# Substitutions in a minibinder against a tetratricopeptide repeat protein

The target was a tetratricopeptide repeat protein from Actinomycetes, possibly a single domain of it. The site combined helical surfaces with a short loop.

Target sequence: MTHTTLAEEYRRGTLFFEAQDFAGAARILAGVVAEEPRNLAARLLLARAYFHSAQLRHAETELRTVLAQDPVEPYAHMVLARTLERQNRLEEAGTHRRQAAALTGGEPTTP

Starting minibinder, 75 residues: MSLEELLEEAAKKAIKELAKKYPEIAKDPKLREKVVKLAMKRLGGLEFESKEEFKETTKIMVFEAMREEEELLAQ

Here is the predicted structure of the unmutated complex.
């Protein structure tokens, strides 16, 4: 019987993601996150895999979980904004875009 | 009420909310003062589309300021 460590599973999920097999990456990374619920790097990659495989409600759930633990992660705010835009939730998306802009060195990004 | 007073009030309210989960900020008045100043500086250049956005963004700026000060103290 072969035992695979969570570090090996994380690397495998990353490889699937880099190969653009986003649904496969999500399946692998969901297992990693289930075993390590506070691993924000894995959860963020899982959210990105959901986003790119058009599983937008799953992506939103994971991004909100990241932000509940690290409210100042600007990349998570930006991916959440893009996720909300694809769901046509433009006002909510705008809030997160502005929050991401506020976090990047404190300079606003406005049109 | 002036913009500065509005921002200061909002930052102090956000600190009270965060102190429920992160009690270390409630224990150190010098840390609180620095966190308020940093949060106000970051908020002062921003646009908000609602009172709810303003409240949530204030909490984010206070949390960031707190984390930055913790990193400096940990050196």
């Amino acid at each position: 019987m072969t035992h695979t460590t969570l570090a090996e599973e994380y690397r495998r999920g990353t490889l699937f993601f880099e190969a653009q097999d986003f649904a496969g990456a999500a399946r692998i990374l969901a297992g990693v996150v289930a075993e390590e619920p506070r691993n924000l790097a894995a959860r963020l990659l899982l959210a990105r895999a959901y986003f790119h495989s058009a599983q937008l409600r799953h992506a939103e759930t994971e991004l909100r979980t990241v932000l509940a633990q690290d409210p100042v992660e600007p990349y998570a705010h930006m991916v959440l904004a893009r996720t909300l835009e694809r769901q046509n939730r433009l006002e909510e998306a705008g809030t997160h875009r502005r929050q991401a802009a506020a976090l990047t060195g404190g300079e606003p990004t406005t049109p | 009420m002036s913009l500065e007073e509005l921002l200061e009030e909002a930052a102090k309210k956000a600190i009270k909310e965060l102190a429920k989960k992160y009690p270390e900020i409630a224990k150190d008045p010098k840390l609180r003062e620095k966190v308020v100043k940093l949060a106000m500086k970051r908020l002062g250049g921003l646009e908000f589309e609602s009172k709810e956005e303003f409240k949530e963004t204030t909490k984010i700026m206070v949390f960031e300021a707190m984390r930055e000060e913790e990193e400096l103290l940990a050196q």

On the target, the loop supplied Asp70, Pro71 and Val72, with His77 nearby, while a helix presented Thr95, Arg98, Gln99, Ala102 and Leu103. The binder met them mainly through its fourth helix and the preceding loop. All structures here were computed, so every effect on binding is a prediction rather than a measurement.

## Step 1: Glu53Tyr

In the starting binder, Glu53 formed a hydrogen bond with target Thr95 and a salt bridge with Arg98. With tyrosine in its place, predicted affinity decreased. The variant could not be placed reliably on the target, but losing the negative charge opposite Arg98 was a likely cause.

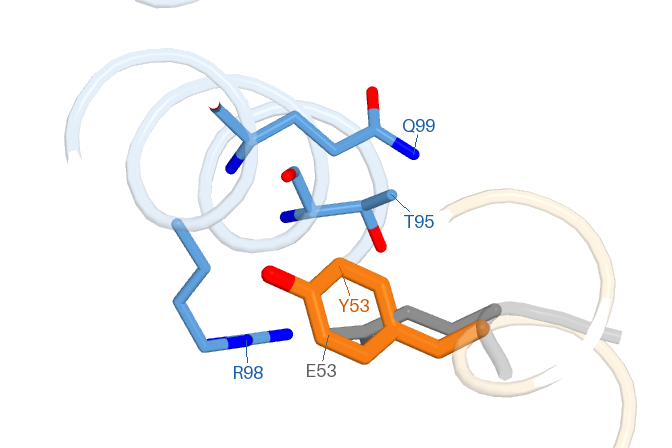
Glu53Tyr overlaid on the earlier pose, with the old side chain in gray, the new one in orange and target Thr95, Arg98 and Gln99 in blue. The close-ups each come from a single predicted structure, whose polar contacts are dashed; the description keeps to bonds found in a majority of the models.

## Step 2: Glu64Leu

Leucine replaced Glu64, a fourth-helix residue that lay against target Val72 and Leu103. The modelled interface improved greatly, and this variant became the current lead. Leu64 touched only Val72, so the gain probably came from better-matched chemistry: a nonpolar patch no longer had to accommodate a charged group.

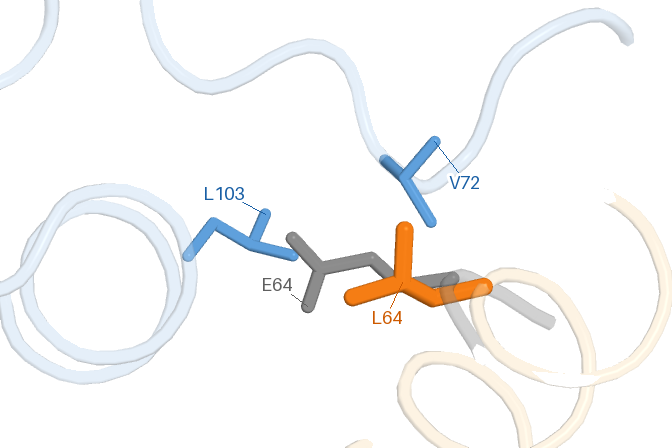
Glu64Leu beside target Val72 and Leu103.

## Step 3: Ile60Glu

One helical turn earlier, binder Ile60 rested against target Gln99 and Leu103. Changing it to glutamate decreased predicted affinity sharply. No dependable binding arrangement emerged, possibly because a carboxylate is costly to bury beside a leucine.

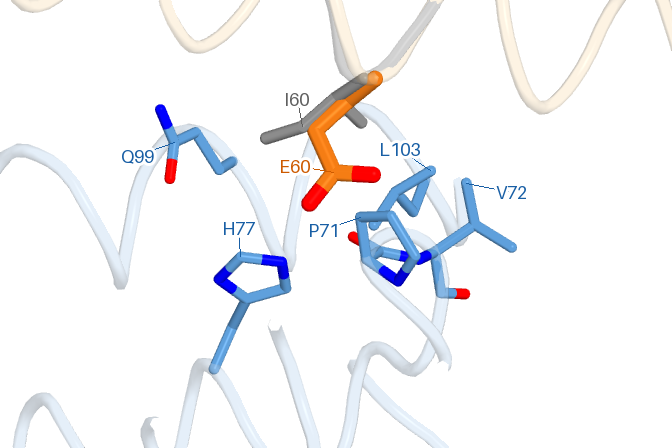
Ile60Glu overlaid on the earlier pose, with target Pro71, Val72, His77, Gln99 and Leu103.

## Step 4: Gly44Lys

Gly44, in a binder loop without consistent target contact, was changed to lysine. Predicted affinity increased, and the substitution joined Leu64 in the current lead. Lys44 made no lasting contact either, so the contacts did not explain the gain.

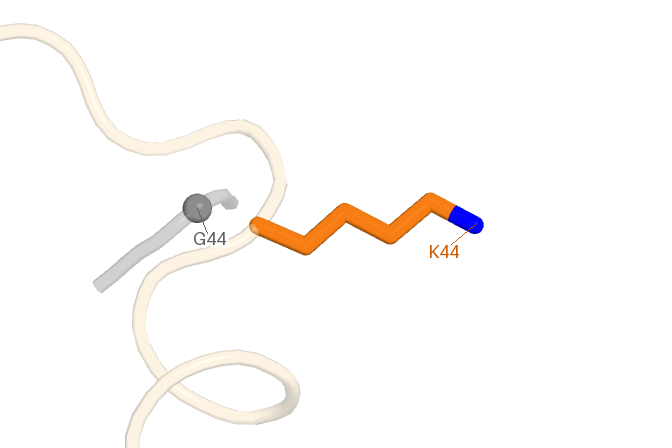
Gly44Lys, with no target residue close enough to be drawn.

## Step 5: Glu53His

Histidine took the place of Glu53, the binder's partner for target Thr95 and Arg98. The modelled interface deteriorated badly, and the binder's position became uncertain. Like tyrosine, histidine offered a ring without a negative charge, which suggested that the salt bridge mattered.

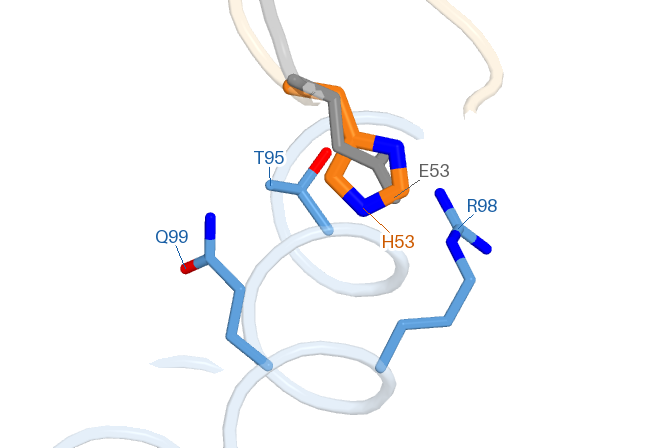
Glu53His overlaid on the earlier pose, near target Thr95, Arg98 and Gln99.

## Step 6: Tyr22Phe and Glu56Gln

This step changed binder Tyr22, a loop residue with no regular target contact, to phenylalanine, and Glu56, which grazed target Thr95 and Gln99 from the fourth helix, to glutamine. The modelled interface improved, and both were carried forward into the current lead.

Contacts at both positions stayed much the same. Removing a charge at the rim of the interface may have helped, as may losing a hydroxyl elsewhere in the binder, but neither substitution was tested alone.

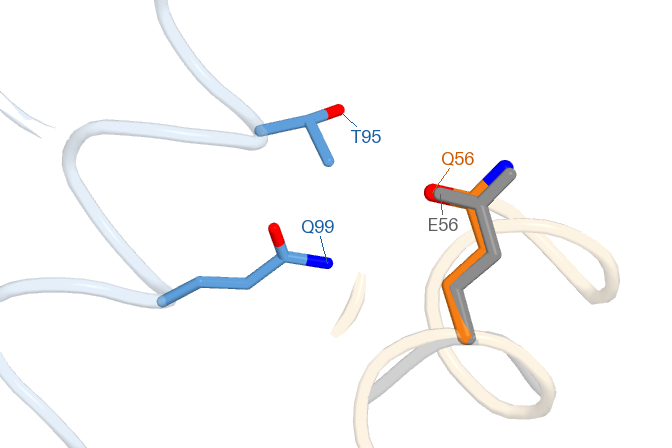
Glu56Gln beside target Thr95 and Gln99.

## Step 7: Lys21Thr and Ile60Tyr

Threonine replaced Lys21, which brushed target Ala68 from the binder's first helix, while tyrosine replaced Ile60 next to target Gln99 and Leu103. A large decrease in predicted affinity followed.

Thr21 had no persistent contact. Tyr60 reached target Pro71, Val72, His77 and Gln99 but left Leu103, and binder Glu53 lost its hydrogen bond to Thr95. The larger ring may have disturbed the seating of the helix, although Thr21 could have contributed.

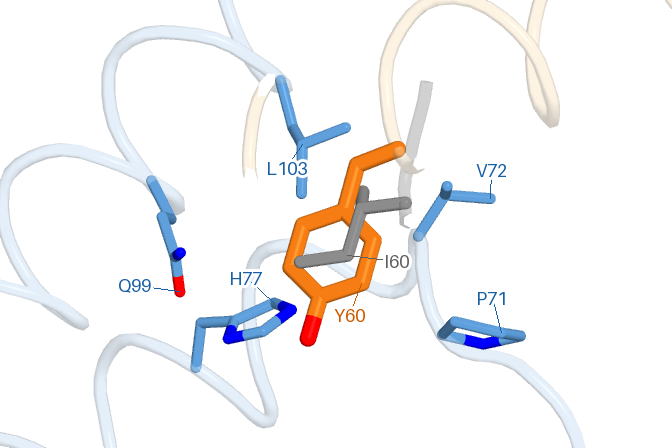
Ile60Tyr among target Pro71, Val72, His77, Gln99 and Leu103.

## Step 8: Ile60Glu and Arg67Ala

Here glutamate at binder position 60 was combined with alanine in place of Arg67, which had formed a salt bridge with target Asp70. Predicted affinity decreased steeply, and the complex could not be modelled with confidence. Ile60Glu had already been damaging alone, so the separate cost of removing the arginine remained unknown.

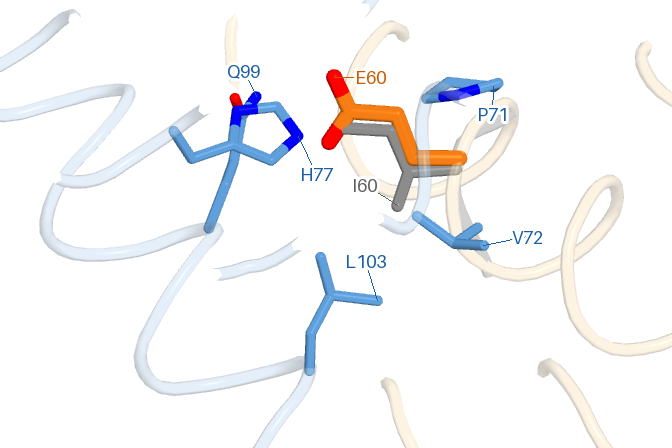
Ile60Glu from the paired variant, overlaid on the earlier pose near target Pro71, Val72, His77, Gln99 and Leu103.

## Step 9: Met61Ile

Met61, on the binder's fourth helix, spanned target Ala102 and Leu103. When it became isoleucine, the modelled interface deteriorated. Ile61 kept the contact with Ala102 but lost Leu103, suggesting that the shorter, branched side chain lacked methionine's reach.

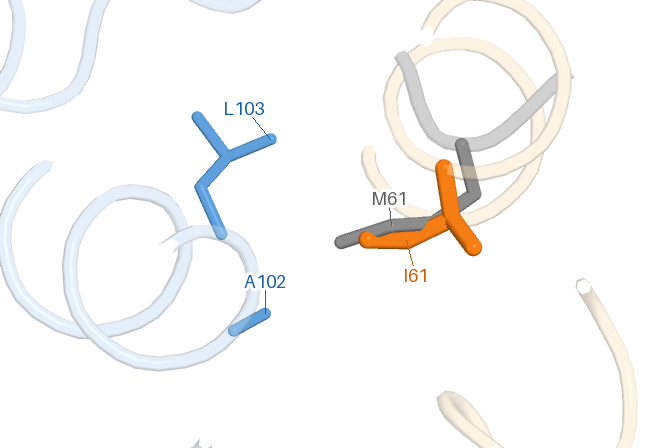
Met61Ile beside target Ala102 and Leu103.

## Step 10: Leu46Lys

Lysine was substituted for Leu46, a binder loop residue that leaned on target Ala102. The result was a large decrease in predicted affinity. Lys46 still touched Ala102, so the penalty probably came from bringing a charge to a nonpolar spot.

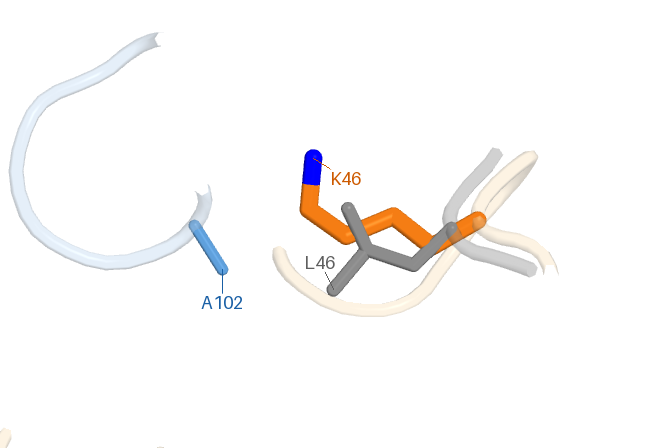
Leu46Lys next to target Ala102.

## Step 11: Phe63Asp and Arg67Asp

Two fourth-helix residues became aspartate: Phe63, which covered target Pro71 and Val72, and Arg67, which paired with target Asp70. The modelled interface deteriorated severely.

The binder adopted a different pose, in which both aspartates formed salt bridges with target Arg86. Losing the aromatic cover and placing negative charge near Asp70 plausibly made the original arrangement unfavorable, though the two effects could not be separated.

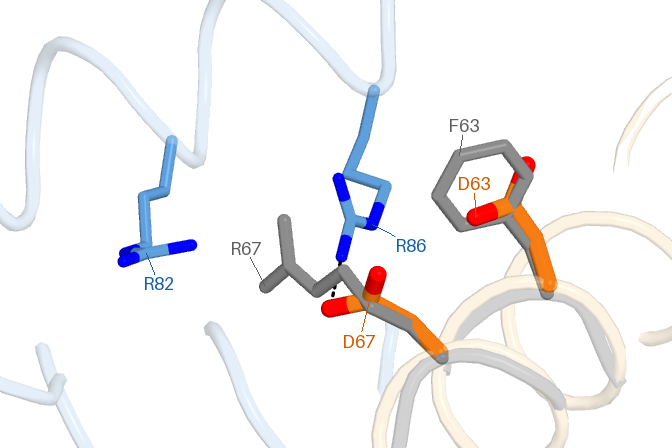
Phe63Asp and Arg67Asp near target Arg82 and Arg86, with the old binder overlaid on the new pose.

## Step 12: Glu49Leu and Met61Leu

Leucines replaced binder Glu49, a loop residue lying against target Arg98, and Met61, the neighbor of target Ala102 and Leu103. Predicted affinity decreased greatly. With no trustworthy structure to inspect, the cause could have been the loss of an acid near Arg98, a poorer fit at position 61, or both.

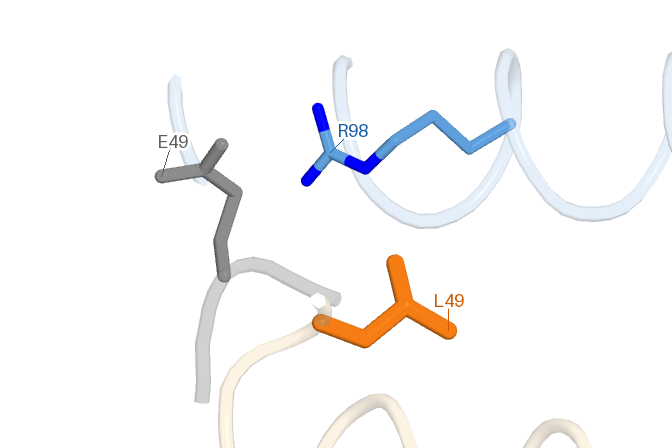
Glu49Leu overlaid on the earlier pose, beside target Arg98.

## Step 13: Ile60Asn

Binder Ile60, still against target Gln99 and Leu103 in the current lead, was changed to asparagine. This caused a large deterioration in the modelled interface. Asn60 touched Pro71 and hydrogen-bonded to Gln99, but its Leu103 contact disappeared, as did the hydrogen bond between binder Glu53 and target Thr95. The new polar interaction apparently could not replace isoleucine's nonpolar fit.

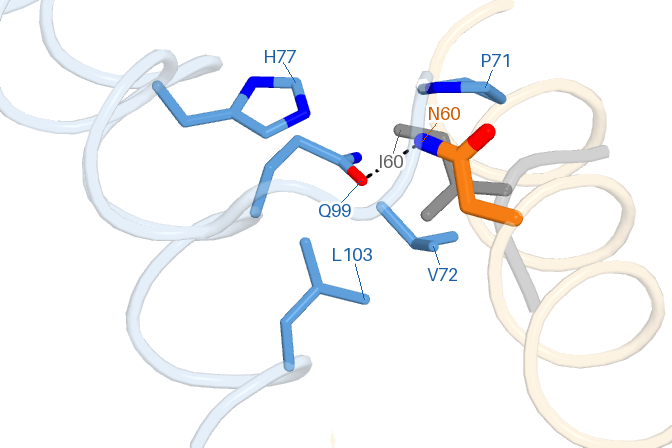
Ile60Asn with target Pro71, Val72, His77, Gln99 and Leu103.

## Step 14: Ile60Trp

The same isoleucine was next exchanged for tryptophan. Predicted affinity decreased by a wide margin. Trp60 lay against target Pro71 and Val72 instead of Gln99 and Leu103, and binder Glu53 lost both its hydrogen bond and its packing with Thr95. Position 60 therefore seemed to need a particular size and shape as well as hydrophobicity.

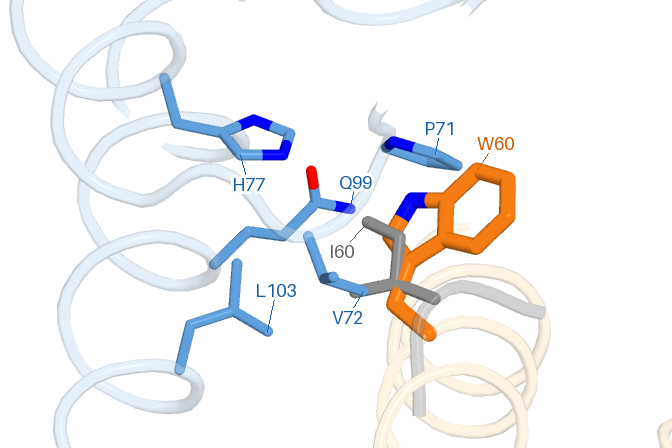
Ile60Trp among target Pro71, Val72, His77, Gln99 and Leu103.

## Step 15: Met61Tyr

Tyrosine replaced binder Met61 opposite target Ala102 and Leu103. The modelled interface deteriorated sharply, leaving the binding geometry unresolved. A rigid ring with a polar tip may have been unable to fit where the flexible methionine had.

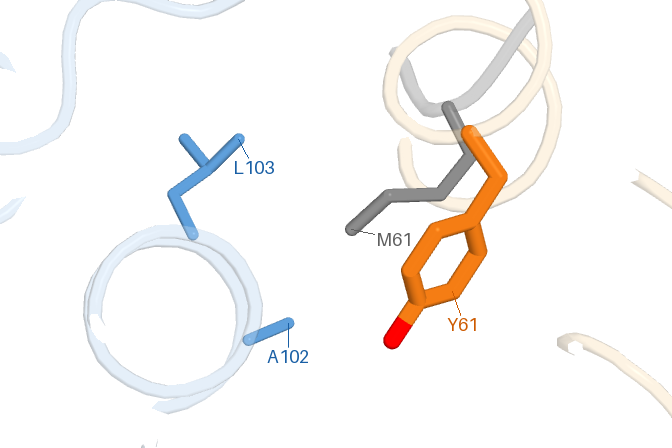
Met61Tyr overlaid on the earlier pose, with target Ala102 and Leu103.

## Step 16: Leu64Tyr

Binder Leu64, in contact with target Val72, was changed to tyrosine. Relative to the current lead, predicted affinity decreased. Tyr64 only skimmed Val72, consistent with this patch suiting a compact aliphatic side chain better than a polar aromatic one or the original glutamate.

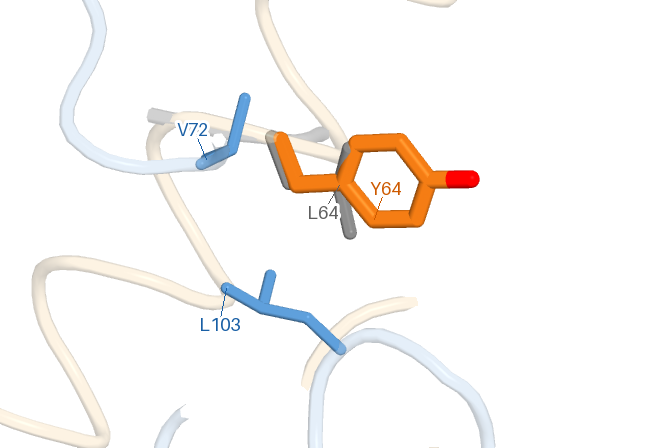
Leu64Tyr beside target Val72 and Leu103.

## The best-ranked design

The lead from step 6 ranked highest, carrying Tyr22Phe, Gly44Lys, Glu56Gln and Glu64Leu. Its modelled interface was greatly improved over the start and was predicted with confidence.

Final sequence: MSLEELLEEAAKKAIKELAKKFPEIAKDPKLREKVVKLAMKRLKGLEFESKEEFKQTTKIMVFLAMREEEELLAQ

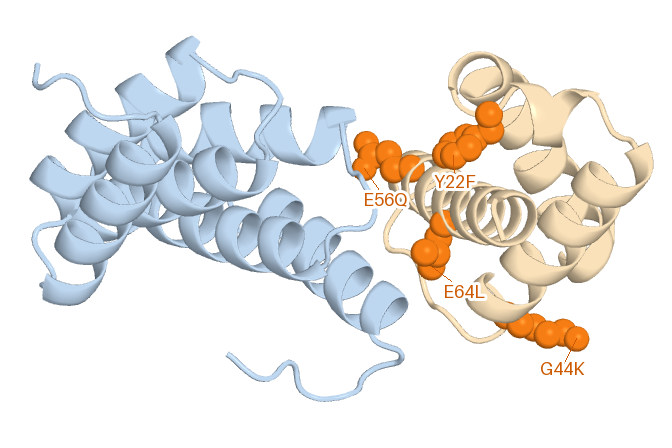
The whole final complex, with the target in pale blue, the binder in pale orange and side chains that differ from the start as orange spheres.

## What this target wants from a binder

The predictions favored a well-fitted nonpolar center. Binder Leu46, Ile60 and Met61 together covered target Gln99, Ala102 and Leu103, while Phe63 and Leu64 covered the target loop at Pro71 and Val72. Isoleucine at 60, flexible methionine at 61 and leucine at 64 each outranked every alternative tried.

Around that center, the favored designs kept complementary polar groups: acidic Glu53 for target Arg98 and Thr95, Thr57 hydrogen-bonded to target Gln99, Glu49 beside Arg98, and basic Arg67 for target Asp70. Of these binder residues, only Glu53 was tested alone. Lys44 and the Phe22 and Gln56 pair were also favored, for reasons the contacts left unclear.

The predictions argued against charges on the nonpolar patches, rings in place of Glu53, and bulky aromatics at binder positions 60, 61 and 64. They favored preserving the central fit, since variants that disturbed it ranked lower even when they gained new hydrogen bonds or salt bridges.